The starting design was an 87-residue minibinder that sat against its target, a cytochrome c from Alphaproteobacteria, using its first and fourth helices and the adjoining loops. No binder described here was made or tested; all structures and binding effects were predicted.

Target sequence: MRRTVIAAGIGVLLLAAGAGWWYGATAVRAPATSAADQAALLATGERTYANNCVECHGPAGGGQPDWRQRKANGRMPAPPLNGTGHTWHHPDPHLYAVVSKGVAALAPEGYQSDMKGFGDKLSERETRAVIAYVKQWWAAEIRARQKDITERATSSR

Starting binder sequence: DKHKLYFLLMQLPEGVTLQEVAEMLAEEAFKGRKVSKKKQKKIRKRLRKIAKEFIKKKGKTKFDVDDPDYIDFYHKLIEAIMELLAQ

Predicted structure:
């Protein structure tokens, strides 16, 4: 009778130790994967911006001079993307559509814009990435407000 | 068509009132849709209520694109429109 008590005590301790390893291993991996995925997205966004956006919107997303005023041809200059313009007023699905389809496709009939669509040049990931990249320039409050705007737009029926 | 509602923010006349913004959004939302008179009235009533409550809080009747609270108000109007159109 005493032999079974000793064997059971040792077996219980080994099983408890094994369970602890399993839980610890699974808990540790999730945060690192998410951070690495975000860093890769932002690196893609930086390249996408440098290759496609910087000529019109500037190296730090400052836009063109007098961006609030129509040009002589009636078109708007390229606005700031750095949070000082109106870009944060729009949810992510709209920003995506502007980059992919261009402004005139989303505006009332007959609206003319120099912001053409990039859907033939940029992948879905590159388009999401460049939007994530320009948001890094935004003040934290503005980024948080635009996140709420996006959540309202994507949670609607 | 939701994109036209988001884009309309950039075309608001100078000095536009919050009630006028609500009407402009309703009109844009009904374009190209078969929306019953009953539902149109329900939507317009809801948007006027949202605008009235916001005016009460801010003490101003004119839209200010440079105040973030007015941008949040604009999107609350769109959210209400989309909810009621889905019913």
């Amino acid at each position: 009778m005493r032999r079974t008590v000793i064997a059971a005590g040792i077996g219980v301790l080994l099983l408890a130790a094994g369970a602890g390893w399993w839980y610890g291993a699974t808990a540790v991996r999730a945060p690192a994967t998410s951070a690495a995925d975000q860093a890769a997205l932002l690196a893609t966004g930086e390249r996408t911006y440098a290759n496609n956006c910087v000529e019109c919107h500037g190296p730090a997303g400052g836009g063109q001079p007098d961006w609030r005023q129509r040009k002589a041809n009636g078109r708007m200059p390229a606005p700031p993307l750095n949070g000082t313009g109106h870009t944060w007023h729009h949810p992510d699905p709209h920003l995506y559509a502007v980059v992919s389809k261009g402004v005139a496709a989303l505006a009332p009939e007959g609206y003319q814009s120099d912001m053409k669509g990039f859907g033939d040049k940029l992948s879905e990931r590159e388009t999401r990435a460049v939007i994530a990249y320009v948001k890094q320039w935004w003040a934290a409050e503005i980024r948080a407000r635009q996140k709420d705007i996006t959540e309202r737009a994507t949670s609607s029926r | 068509d939701k994109h036209k509602l988001y884009f309309l923010l950039m075309q608001l006349p100078e000095g536009v009132t919050l009630q006028e913004v609500a009407e402009m959004l309703a009109e844009e939302a009904f374009k190209g849709r078969k929306v019953s008179k009953k539902k149109q009235k329900k939507i317009r009533k809801r948007l006027r209520k949202i605008a009235k409550e916001f005016i009460k809080k801010k003490g101003k009747t004119k839209f200010d694109v440079d105040d973030p609270d007015y941008i949040d108000f604009y999107h609350k109007l769109i959210e209400a429109i989309m909810e009621l159109l889905a019913q």

On binder helix 1, Tyr6 lay against target Pro91 and His94, and Phe7 against target Val103, Ala107, Pro108 and Tyr111. On helix 4, Ile71 met target Trp88 and His89. Binder Asp66, Asp69, Asp72 and Glu79 formed salt bridges with target arginines. Each step mutated the best design so far and was compared with it.

In step 1, the binder was changed by Gln11 to Glu and His75 to Tyr. What followed for predicted binding was impairment. Loop residue Glu11 gained a salt bridge to target Arg70. Tyr75 kept the histidine's hydrogen bond to the target His89 backbone and added packing against target His89 and Pro91. These gains did not explain the result, although binder Phe7 lost contact with target Val103.

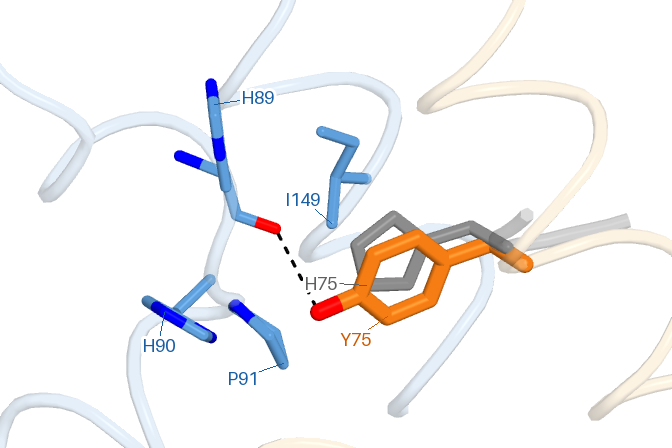
His75 (gray) to Tyr (orange), with target His89, His90, Pro91 and Ile149 in blue. The close-ups each come from a single predicted structure, whose polar contacts are dashed; some don't hold up in repeat predictions, and the text doesn't count them.

When step 2 introduced Tyr6 to Phe and Ile71 to Ala, the verdict for modelled binding was severe impairment. Both positions kept their target neighbors. The missing hydroxyl or the smaller nonpolar surface against target Trp88 and His89 may have been responsible.

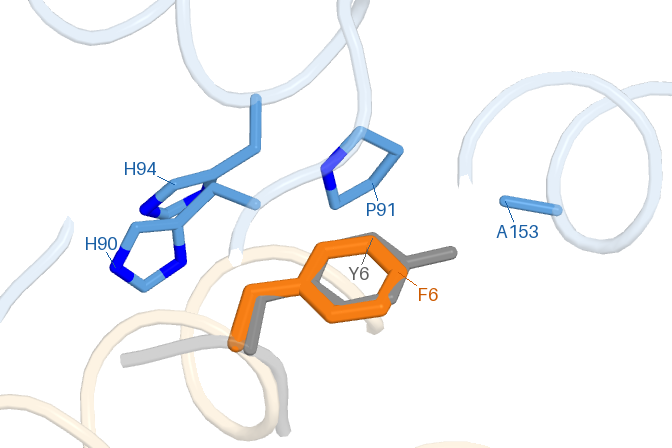
Tyr6 to Phe, with target His90, Pro91, His94 and Ala153.

Step 3, Leu12 to Pro, amounted to a predicted improvement. The leucine, in the loop after helix 1, had made no lasting contact, whereas proline rested against target His86. The backbone of binder Leu9 also gained a hydrogen bond to that histidine. Proline restricts backbone motion and may have held the loop in a suitable shape. The mutation was carried forward.

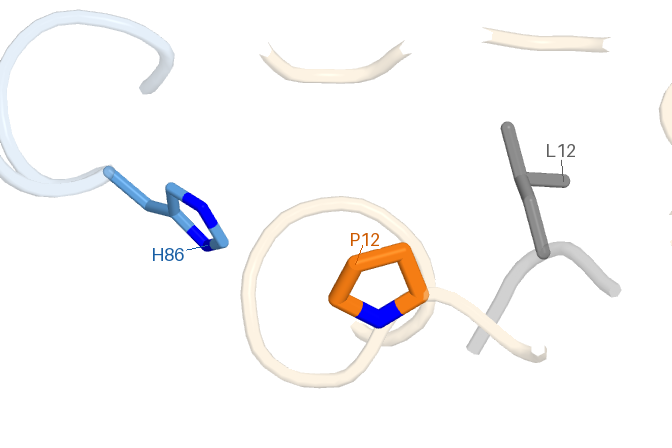
Leu12 to Pro, with target His86.

In step 4, the binder was changed by Glu79 to Gln, and computed binding weakened. The salt bridge from helix 4 to target Arg152 gave way to a glancing contact, and binder Leu9 and Pro12 lost their hold on target His86. Because glutamine is similar in size but neutral, the charge probably mattered.

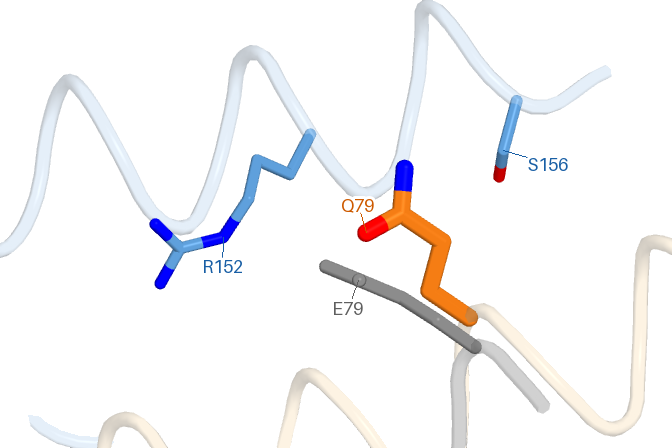
Glu79 to Gln, with target Arg152 and Ser156.

With Lys4 to Arg and Tyr6 to Met in step 5, the predicted verdict was much weaker binding. Arg4 only grazed target Leu106, against which the lysine had rested. Met6 still reached target Pro91 and His94, but a flexible chain may replace a flat ring poorly there. Neither effect was isolated.

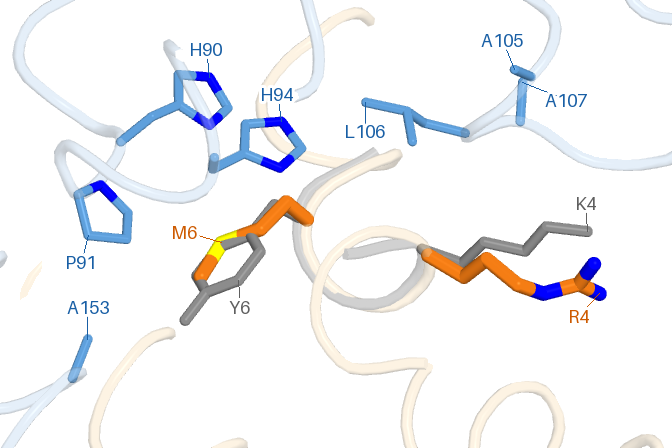
Tyr6 to Met and Lys4 to Arg, with target residues including Pro91, His94 and Leu106.

Step 6, His75 to Arg with Glu79 to Asp, was a large predicted setback. The original residues had bonded to the target His89 backbone and to target Arg152, but the mutant could not be placed reliably. Adding positive charge near that arginine while shortening its acidic partner was a plausible, unconfirmed cause.

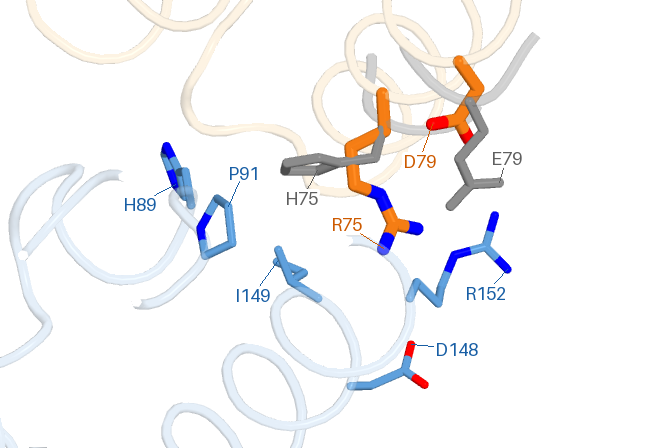
His75 to Arg and Glu79 to Asp, with target residues including His89, Ile149 and Arg152.

Step 7 changed the binder by Pro12 to Ala and Asp66 to Ser. A steep decline in expected binding followed. The complex was again too uncertain for its contacts to be read. Losing either the proline against target His86 or the charge paired with target Arg68 could have contributed.

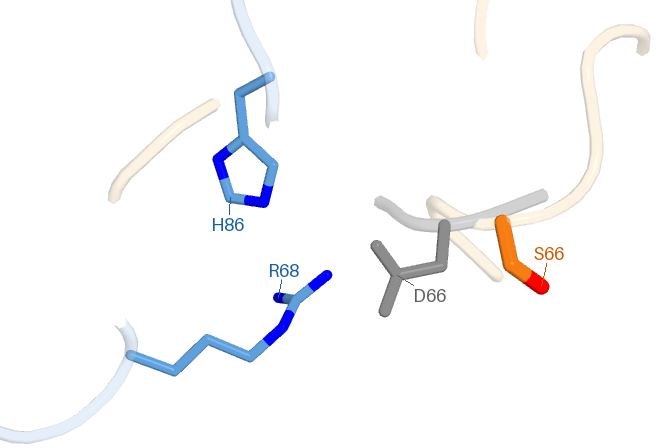
Asp66 to Ser, with target Arg68 and His86.

When step 8 introduced His3 to Asn and Arg33 to Lys, the verdict for predicted binding was essentially no change. On helix 1, Asn3 kept contact with target His94 and Leu106 but gave up target Pro93 and Ala97, suggesting that those contacts were dispensable. Loop position 33 had no stable target partner in either form. Neither mutation was kept.

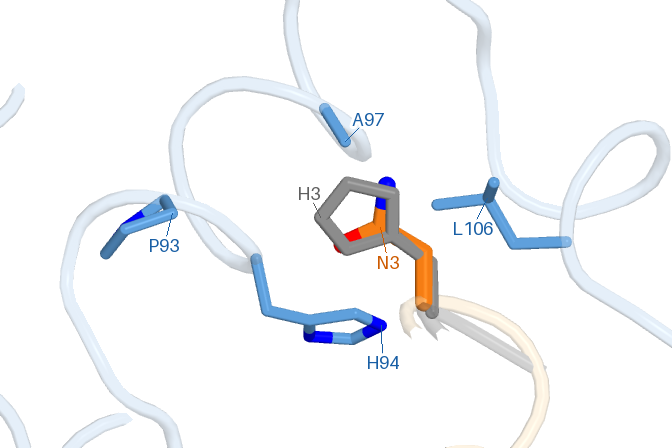
His3 to Asn, with target Pro93, His94, Ala97 and Leu106.

Step 9, Leu9 to Ile with Met10 to Asn, was a computed improvement. At the end of helix 1, Ile9 retained only the leucine's contact with target His89. Met10 had lain against target His94 and Val103, whereas Asn10 met target His86 and hydrogen-bonded to it. Binder Lys4 also moved onto target Ala107 and Pro108. A small amide may suit this histidine-rich patch, but the credit could not be divided. Both mutations joined Pro12 in the best design so far.

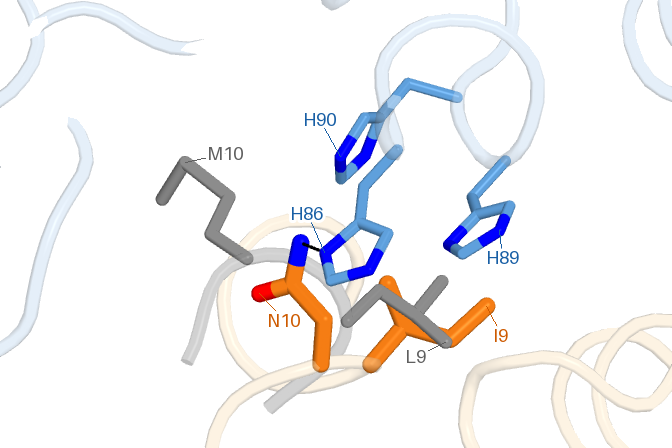
Met10 to Asn and Leu9 to Ile, with the earlier binder overlaid on the new pose beside target His86, His89 and His90.

In step 10, the binder was changed by Val65 to Ala, with no clear net effect on modelled binding. The smaller loop residue largely withdrew from target His86, while binder Asp66 gained a hydrogen bond to it, perhaps in compensation. Valine was retained.

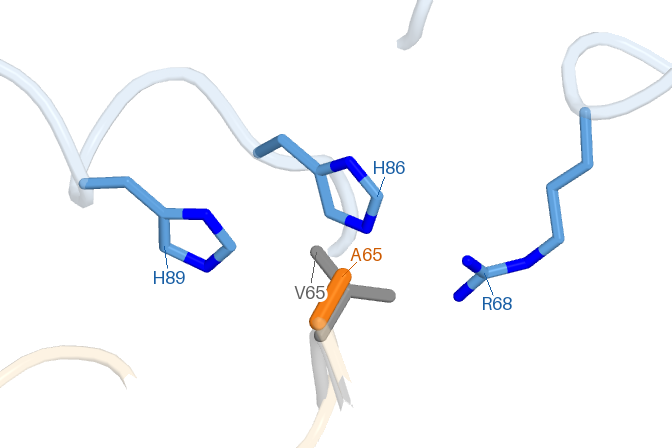
Val65 to Ala, with target Arg68, His86 and His89.

When Ile71 to Trp was introduced in step 11, the predicted verdict was severe impairment. Tryptophan met target Trp88 and His89 as isoleucine had, and helix 4 gained salt bridges to target Arg145. However, binder Lys4 lost its packing, and binder Tyr6 its backbone hydrogen bond to target His90. The bulky ring may have unsettled helix 1 indirectly.

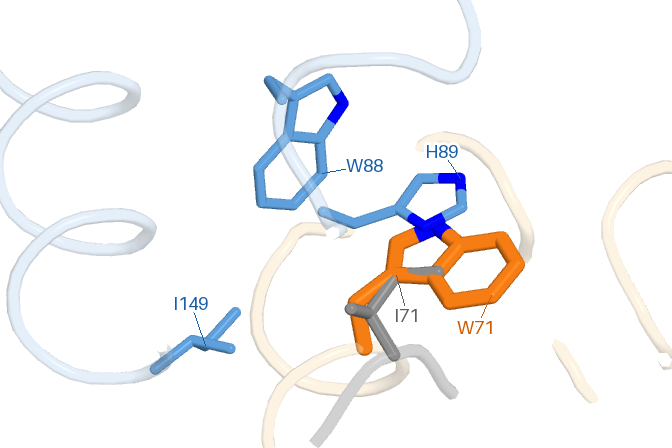
Ile71 to Trp, with target Trp88, His89 and Ile149.

Step 12, Tyr6 to His with Asp66 to Asn, amounted to a major setback in computed binding. His6 preserved the tyrosine's contacts, but neutral Asn66 lost the salt bridge to target Arg68, and the bridge from binder Glu79 to target Arg152 also disappeared. Lost charge pairing was a likely contributor, though the smaller ring could also have mattered.

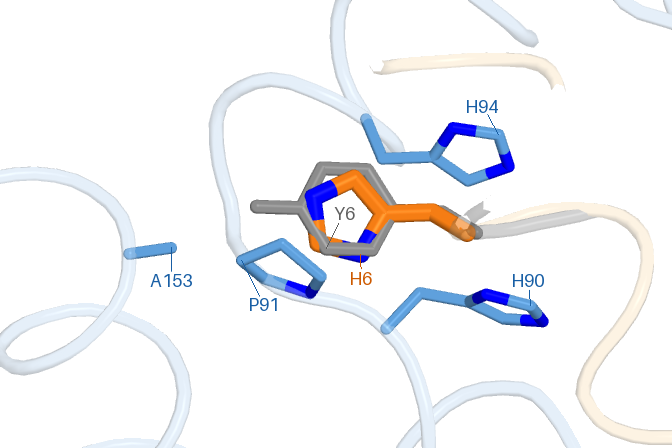
Tyr6 to His, with target His90, Pro91, His94 and Ala153.

Step 13 changed the binder by Lys76 to Arg. Predicted binding stayed about the same. The helix 4 lysine had only brushed target Arg152, and arginine brought a like charge close to it, offering no evident benefit. Lysine was kept.

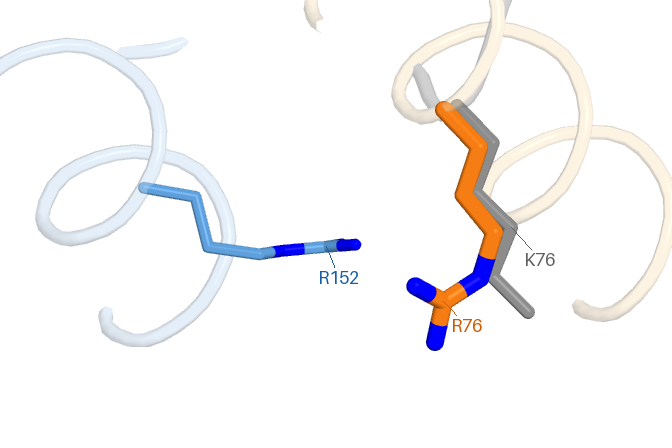
Lys76 to Arg, with target Arg152.

With Phe7 to Ile and Pro68 to Trp in step 14, the verdict for expected binding was impairment. Ile7 lost target Val103, Pro108 and Tyr111, settling against target His94, Leu106 and Ala107. On helix 4, Trp68 kept the proline's contacts with target Trp88 and Arg145. This pointed toward the missing phenyl ring without isolating it.

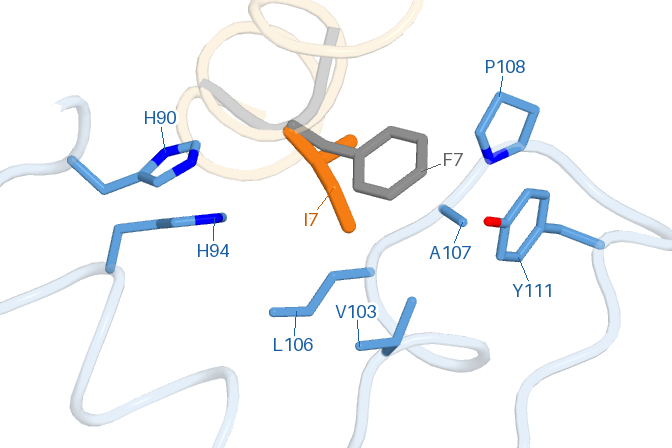
Phe7 to Ile, with target residues including His94, Val103, Ala107, Pro108 and Tyr111.

Step 15, Phe7 to Leu, was a large modelled setback. Leucine held none of the phenylalanine's contacts, and the binder shifted on the target. As with isoleucine, hydrophobicity alone seemed insufficient, probably because spanning this patch required the reach of an aromatic ring.

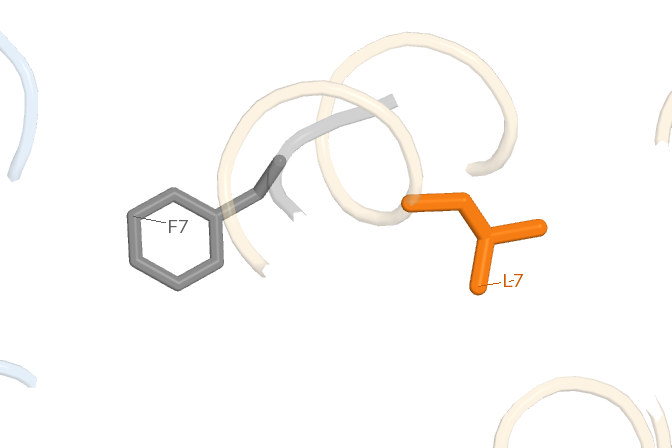
Phe7 to Leu, with the earlier binder overlaid on the new pose and no target residue near enough to draw.

In step 16, the binder was changed by Ile9 to Leu and Asp66 to Met. What followed was a sharp fall in predicted binding. Position 9 still met target His89, but Met66 exchanged the salt bridge to target Arg68 for faint contact with target Thr84 and His86. The missing charge was the likelier cause, consistent with the serine and asparagine variants.

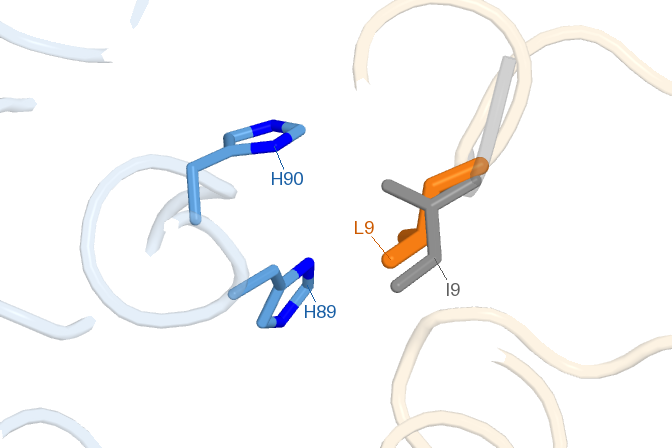
Ile9 to Leu, with target His89 and His90.

The best design overall came from step 9 and carried Leu9 to Ile, Met10 to Asn and Leu12 to Pro. It was predicted to bind far better than the starting design, with a confidently modelled interface.

Final binder sequence: DKHKLYFLINQPPEGVTLQEVAEMLAEEAFKGRKVSKKKQKKIRKRLRKIAKEFIKKKGKTKFDVDDPDYIDFYHKLIEAIMELLAQ

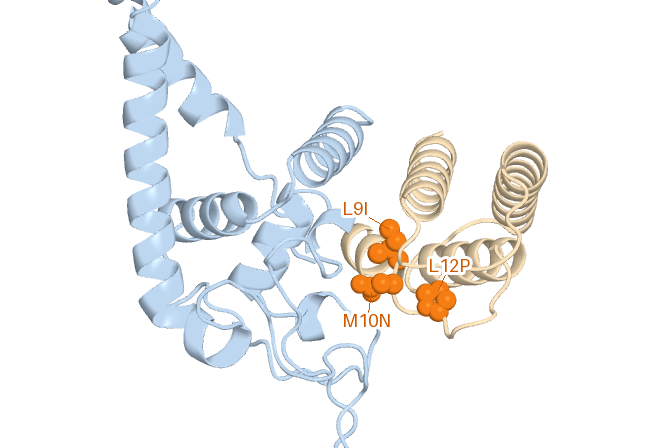
The final complex, with the target pale blue, the binder pale orange and the mutated side chains as orange spheres.

Overall, the predictions favored aromatic Phe7 against the target patch from Val103 to Tyr111, medium-sized nonpolar Ile71 against target Trp88 and His89, acidic Glu79 opposite target Arg152, and rigid Pro12 beside target His86. Single mutations supported each of these. Paired mutations gave less direct support to acidic Asp66 opposite target Arg68, Tyr6 over target Pro91 and His94, His75 at the target His89 backbone, and Ile9 with polar Asn10 among the target histidines. Binder positions 3, 33, 65 and 76 tolerated the substitutions tried. The predictions argued against neutralizing Asp66 or Glu79, making position 7 aliphatic, placing a bulky ring at position 71 and, more tentatively, replacing Tyr6 or His75.